# Mutants of a minibinder against a phasin domain-containing protein

The target is a phasin domain-containing protein from Alphaproteobacteria.

Target sequence: MWELMRIGLEMQERMIEAQSKGLDVARSMMDAAEKQGDVARSALDMGEAMNRAGKAQADLFDRWINFWSGRL

Starting binder: HNETEEEKEKRLAKEAIAAGKEFYSIADSAIKGVKQMVKDIEAAGGVSEKEKKQLREIKEAIKELEKELIKFDKNIKKVEKI

The two are predicted to dock like this:
Amino acid sequence: MWELMRIGLEMQERMIEAQSKGLDVARSMMDAAEKQGDVARSALDMGEAMNRAGKAQADLFDRWINFWSGRL
Amino acid sequence: HNETEEEKEKRLAKEAIAAGKEFYSIADSAIKGVKQMVKDIEAAGGVSEKEKKQLREIKEAIKELEKELIKFDKNIKKVEKI
Repeated sequence: MWELMRIGLEMQERMIEAQSKGLDVARSMMDAAEKQGDVARSALDMGEAMNRAGKAQADLFDRWINFWSGRL
Repeated sequence: HNETEEEKEKRLAKEAIAAGKEFYSIADSAIKGVKQMVKDIEAAGGVSEKEKKQLREIKEAIKELEKELIKFDKNIKKVEKI
């Protein structure tokens, strides 16, 4: 039981780190591609998609943690 | 050494693809893990009505995350065209 909760928290941490890395690169693409609309649009779309997926992932793990907290 | 703007944009695009694929891989692994644990809990039995509701909500959250990951994969493909 605690092992499953701990594993879930470690996966959450890895997800957050990966998302942060992806958002940093997307921001760098925006900065570098300021004069090229296709590249800037692609970077914006990627950042927005990463943010939406990150919110969905946070909601999943919040519900997961609440479930296990109730069983303890 | 000098990096042209085009070379910089291609390098950043490759980094964005790699970061996106890493995020996708971790998310996919997490989803599979949670799905298996939910299945095991339901198979073992002894789940209260409150817990049944929570498990349904977890399954719905999984579906929402999968939906967003499909959209995210499409965006990775857009970046690959750069």

All structures and outcomes here are computed rather than measured, with each mutation judged by comparing predicted interfaces.

## E68F

E68F, in the binder's second helix, leaves the ranking about the same. Neither the starting binder nor the mutant can be placed reliably on the target, so contacts cannot explain the response to trading a carboxylate for an aromatic ring. The starting binder remains the template, the best design so far and the parent of the next mutant.

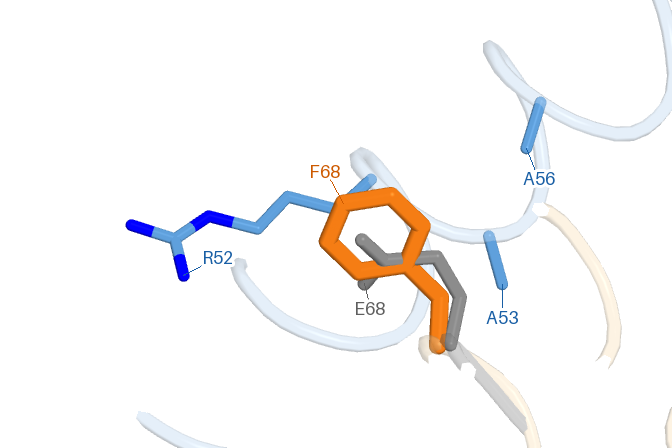
E68F near target Arg52, Ala53 and Ala56, with the old side chain gray, the new one orange and target residues blue. Dashes in these pictures mark polar contacts in a single prediction; the text goes by what most predictions agree on, which may be fewer bonds.

## I58F

I58F, also in helix 2, ranks lower than the template and is dropped. A branched aliphatic side chain becomes a larger, flat ring, but the binding mode is uncertain both before and after, leaving the cause open.

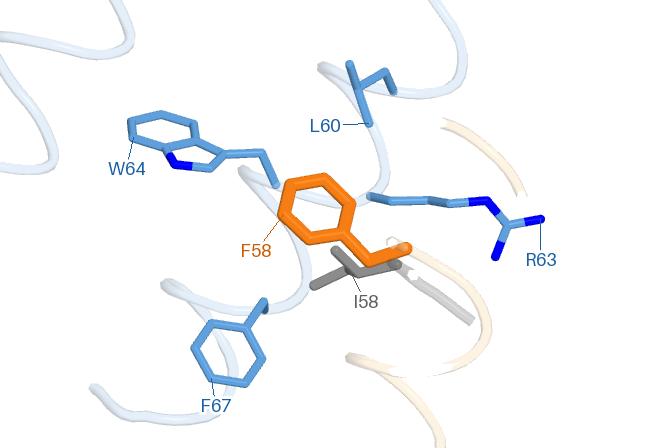
I58F with target Leu60, Arg63, Trp64 and Phe67.

## F72L

F72L, in helix 2, is predicted to improve binding greatly. Unlike the template, the mutant takes up a well-defined position, with binder Leu72 against target Met46, Ala49 and Met50. Leucine keeps the site hydrophobic, and its smaller side chain plausibly fits this patch where a rigid ring does not. The mutant becomes the template.

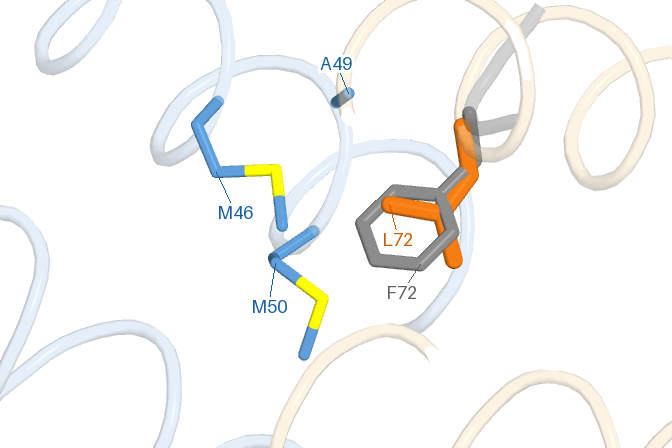
F72L with target Met46, Ala49 and Met50.

## N75D

N75D, one turn further along helix 2, gives a much poorer predicted binder. Binder Asn75 rests against target Asp45, Met46 and Ala49, whereas Asp75 only grazes these residues and Arg52. Binder Leu72 also loses target Met46. Since the shape hardly changes, repulsion between the new carboxylate and target Asp45 is a likely cause. Asn75 stays.

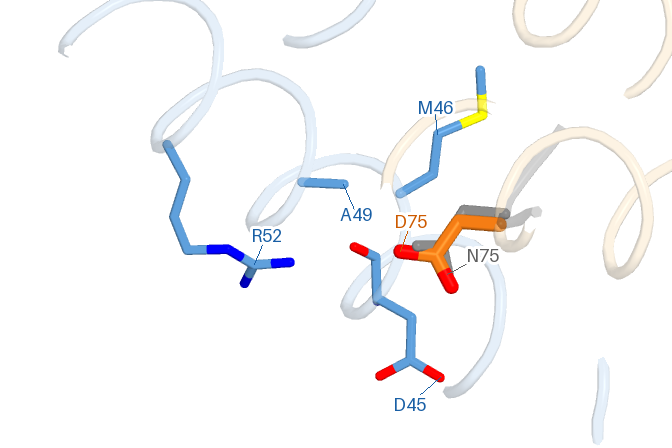
N75D with target Asp45, Met46, Ala49 and Arg52.

## I58R

I58R is predicted to impair binding. The template's Ile58 sits against target Arg63, Trp64 and Phe67. The mutant docks differently, with Arg58 beside target Met29. A positive charge probably suits the original, largely aromatic site poorly, especially with an arginine already there. The template keeps Ile58.

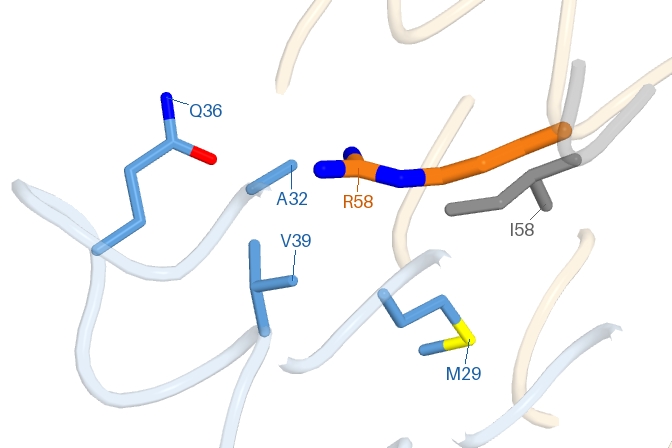
I58R near target Met29, Ala32, Gln36 and Val39, with the old binder superimposed on the new pose.

## E51V and N75R

Together, E51V and N75R rank far lower and are discarded. The template's Glu51 touches target Phe67 and forms a salt bridge with target Arg71, while Asn75, toward the other end of helix 2, meets target Asp45, Met46 and Ala49. The mutant has no dependable placement. Valine cannot make the salt bridge, and arginine may be too long for position 75, but their effects cannot be separated.

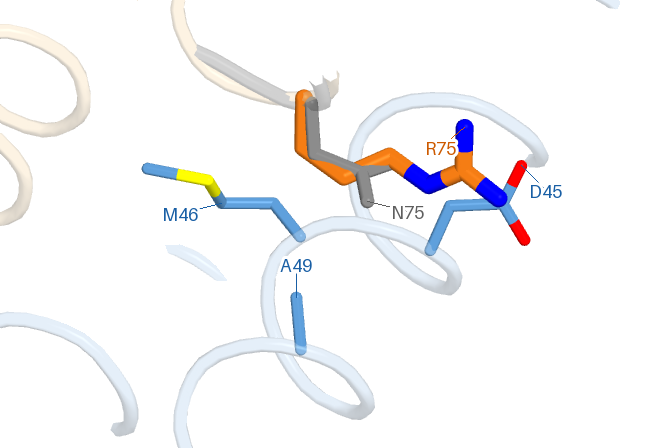
N75R near target Asp45, Met46 and Ala49, with the mutant superimposed on the template's pose.

## L55E

L55E, early in helix 2, is predicted to diminish binding. Binder Leu55 lies against target Phe67, but Glu55 finds no lasting partner. Elsewhere, binder Ala30 gains target Met15 and binder Leu72 loses target Met46. A charged side chain is presumably a poor replacement for the hydrophobic cover on the phenyl ring, and Leu55 is retained.

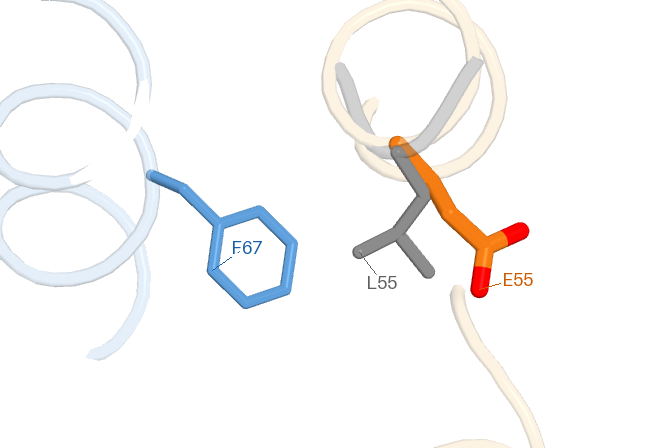
L55E with target Phe67.

## L65M and E68F

The helix 2 pair L65M and E68F ranks lower. Binder Met65 keeps leucine's contacts with target Ala56 and Gln57 and adds Met15. Binder Phe68 still meets target Arg52 and Ala53, but gives up Ala56 and glutamate's salt bridge to Arg52. Nearby, binder Asn75 loses target Ala49 and gains a hydrogen bond to the backbone of target Asp45.

The missing salt bridge may matter, although E68F alone is neutral in the poorly placed starting binder. Neither mutation can be singled out, and neither is kept.

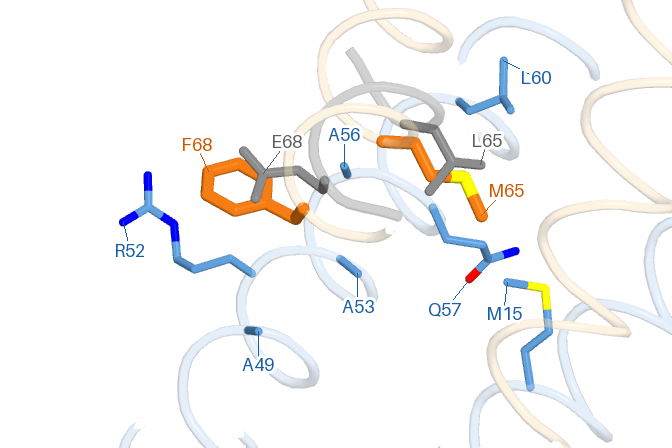
L65M and E68F with target Met15, Arg52, Ala53, Ala56 and Gln57.

## V34W

V34W, in helix 1, makes a poorer predicted binder. Binder Val34 touches target Trp64, and Trp34 extends to Met15 and Leu60 as well. However, binder Ala16, Phe23 and Leu72 lose target Val25, Gly54 and Met46, respectively. The bulky indole may gain its local contacts at the expense of the fit elsewhere. Val34 stays.

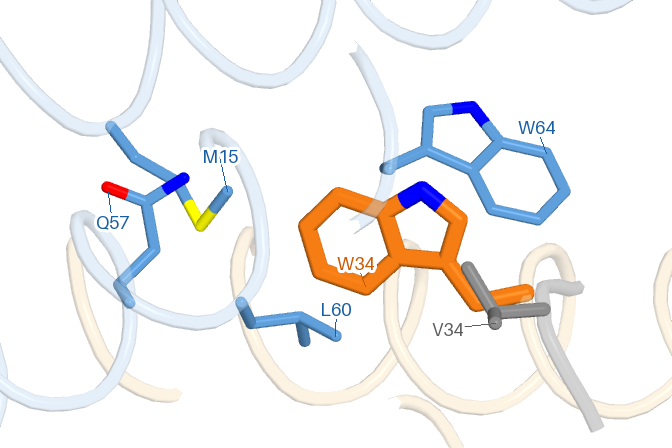
V34W with target Met15, Gln57, Leu60 and Trp64.

## A13V and L55K

Combining A13V and L55K is predicted to impair binding severely. In helix 1, Val13 only brushes target Met29, as alanine does. In helix 2, Lys55 loses leucine's contact with target Phe67, and Leu72 parts from target Met46. The resemblance to L55E suggests that position 55 disfavors either charge, though A13V may contribute. Both mutations are dropped.

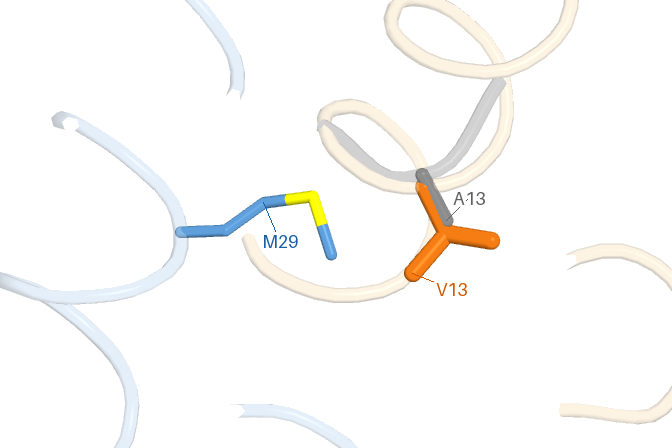
A13V with target Met29.

## F23I

F23I, in helix 1, ranks far higher. Binder Phe23 contacts target Met15, Ala18, Gln19, Met50, Ala53 and Gly54, and Ile23 keeps these apart from Ala53 and Gly54. Binder Val34, Leu65 and Val79 gain target Leu60, Ala53 and Met29, respectively, while binder Ala16, Ala19 and Leu72 lose target Val25, Lys21 and Met46.

With contacts both gained and lost, the benefit may lie in how the helices settle around a smaller hydrophobic side chain. F23I joins F72L in the template.

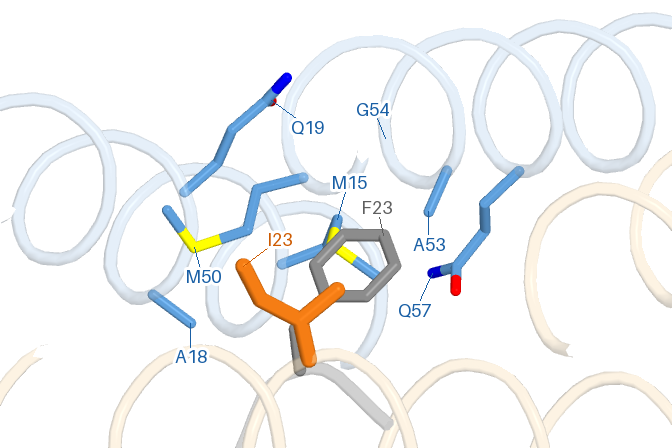
F23I with target Met15, Ala18, Gln19, Met50, Ala53 and Gly54.

## I26W

I26W, a turn further along helix 1, is predicted to diminish binding sharply. Binder Ile26 touches target Arg14 and Met15, while Trp26 retains only Arg14. Binder Glu9 loses its hydrogen bond to target Gln36, and binder Val34 loses target Leu60. The indole seems too large to take isoleucine's place without disturbing the helix's fit. The template is unchanged.

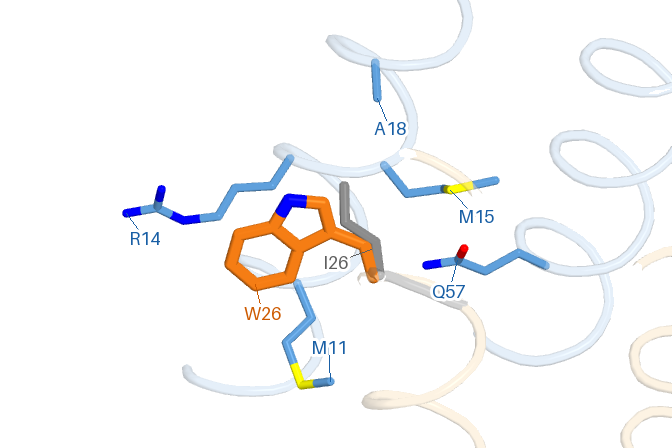
I26W with target Met11, Arg14, Met15 and Ala18.

## Q54L

Q54L, early in helix 2, ranks lower and is set aside. Glutamine and leucine both contact target Phe67, so the added hydrophobicity brings no new partner. Distant binder Val79 loses target Met29, but the local contacts do not explain the result.

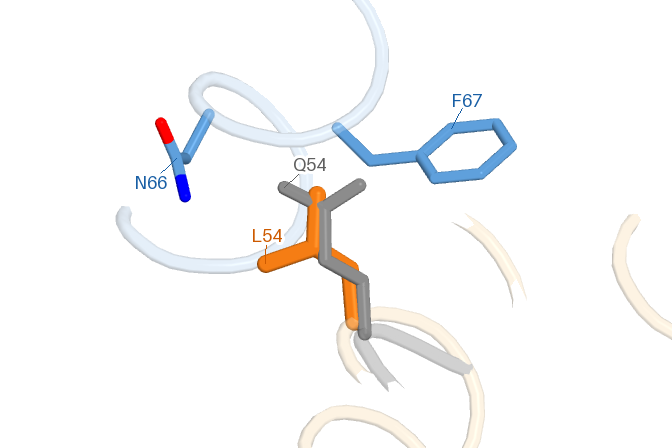
Q54L with target Asn66 and Phe67.

## I26W and S29V

The helix 1 mutant carrying I26W and S29V is a far poorer predicted binder. Binder Val29 settles against target Met11, which serine only skims, and binder Lys8 gains target Ala32. Yet binder Trp26 again misses target Met15, the other losses seen with I26W recur, and binder Val79 leaves target Met29. I26W alone carries a large penalty, which S29V evidently does not overcome. Neither is kept.

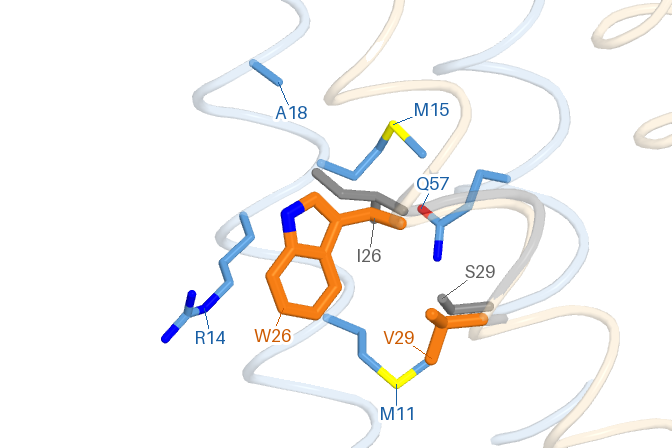
I26W and S29V with target Met11, Arg14 and Met15.

## I62A and E68K

I62A with E68K, both in helix 2, ranks much lower. The template's Ile62 contacts target Leu60 and its Glu68 lies against target Arg52 and Ala53, but the mutant's position is uncertain. Alanine removes hydrophobic bulk, and lysine would put a positive charge near Arg52. Either or both could be responsible, and the template stands.

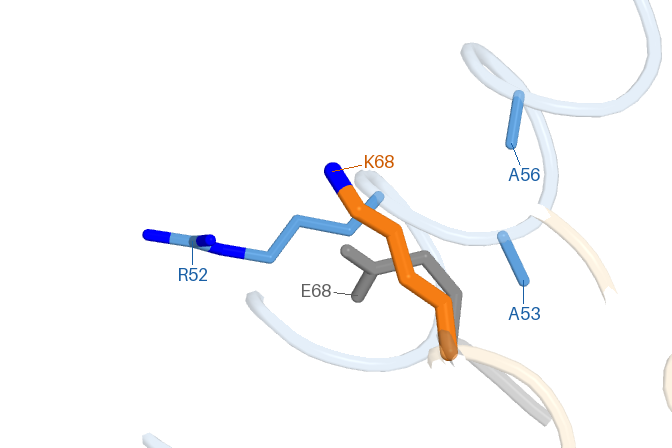
E68K near target Arg52, Ala53 and Ala56, with the mutant superimposed on the template's pose.

## A16Y and I76D

A16Y and I76D together are predicted to impair binding greatly. In helix 1, Ala16 scarcely reaches the target. Tyr16 contacts target Gly22, Val25, Ala26, Met29, Ala43, Met46 and Met50, and hydrogen-bonds to the backbone of Ala43 and Gly47. In helix 2, Asp76 stays against target Met46, like isoleucine. Binder Leu72 regains that methionine, but binder Glu9 and Val79 lose target Gln36 and Met29, respectively.

A carboxylate pressed against methionine could be costly, or tyrosine could overfill its site. The pair cannot distinguish these causes and is discarded.

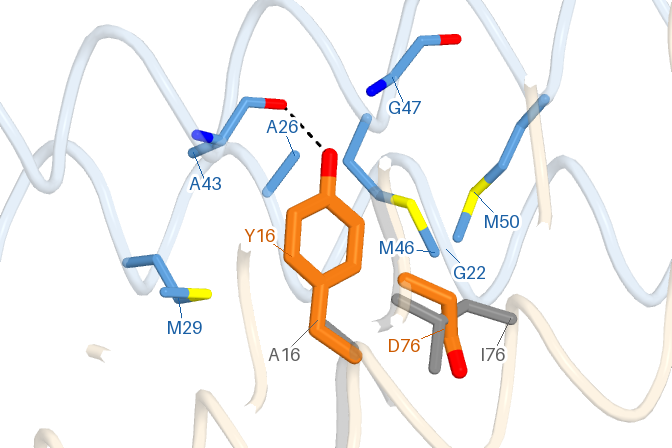
A16Y and I76D with target Gly22, Ala26, Met29, Ala43, Met46, Gly47 and Met50.

## E9I and A16L

E9I and A16L, both in helix 1, are predicted to boost binding. Binder Ile9 trades glutamate's hydrogen bond to target Gln36 for nonpolar contact with Ala32 and Ala33. Binder Leu16 reaches target Val25, Ala26, Ala43, Met46 and Met50, where alanine makes only marginal contact. Binder Lys8 and Leu12 gain target Ala32 and Val25, respectively, while binder Val79 loses target Met29.

Fuller hydrophobic packing is the likely reason, though neither mutation is tested alone. Both enter the template.

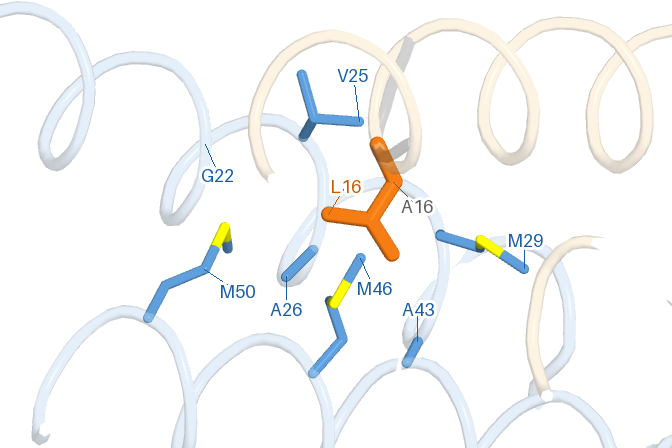
A16L with target Val25, Ala26, Ala43, Met46 and Met50.

## I62W

I62W leaves predicted binding essentially unchanged. Isoleucine and tryptophan at this helix 2 position both contact target Leu60, suggesting room for extra bulk but little to gain from it. The template keeps Ile62.

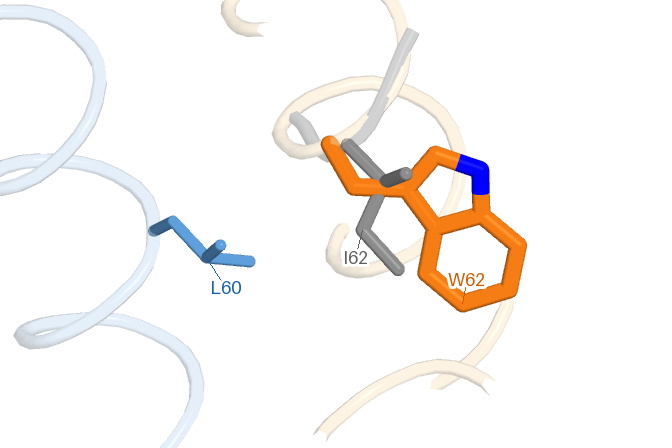
I62W with target Leu60.

## E9I, A16L, F23I and F72L

The best design overall carries E9I, A16L, F23I and F72L. It ranks far higher than the starting binder, and its interface is predicted with confidence.

Final binder: HNETEEEKIKRLAKELIAAGKEIYSIADSAIKGVKQMVKDIEAAGGVSEKEKKQLREIKEAIKELEKELIKLDKNIKKVEKI

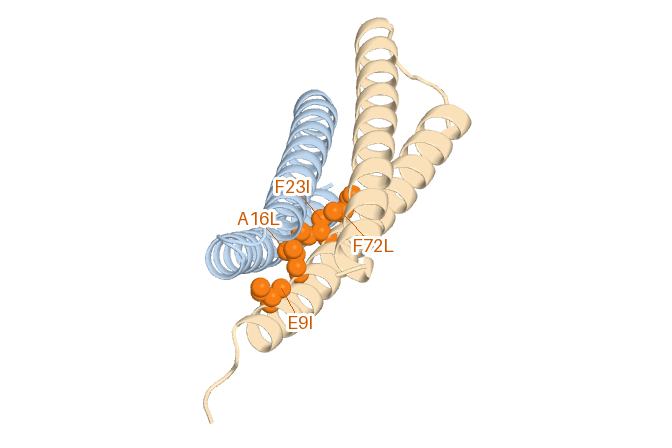
The final complex, with the target pale blue, the binder pale orange and side chains that differ from the start as orange spheres.

The predictions favor medium-sized aliphatic side chains along both binder helices, facing a methionine-rich target surface. The clearest cases are binder Ile23, near target Met15 and Met50, and binder Leu72, against target Ala49 and Met50, each much preferred to phenylalanine. Binder Ile9 and Leu16 are favored as a pair. Binder Ile26, Val34, Leu55 and Ile58 are worth retaining against target Met15, Leu60, Trp64 and Phe67.

Among polar residues, the favored design has binder Glu51, Glu57, Glu68 and Lys78 in salt bridges with target Arg71, Arg63, Arg52 and Asp45, respectively, though their individual value is not established. Binder Gln54 is preferred to leucine, and neutral Asn75 to aspartate.

The predictions argue against either charge at binder position 55, arginine or phenylalanine at 58, and tryptophan at 26 or 34. Tryptophan is tolerated at 62 without benefit. For this target, a side chain's fit appears to matter more than how much of the surface it reaches.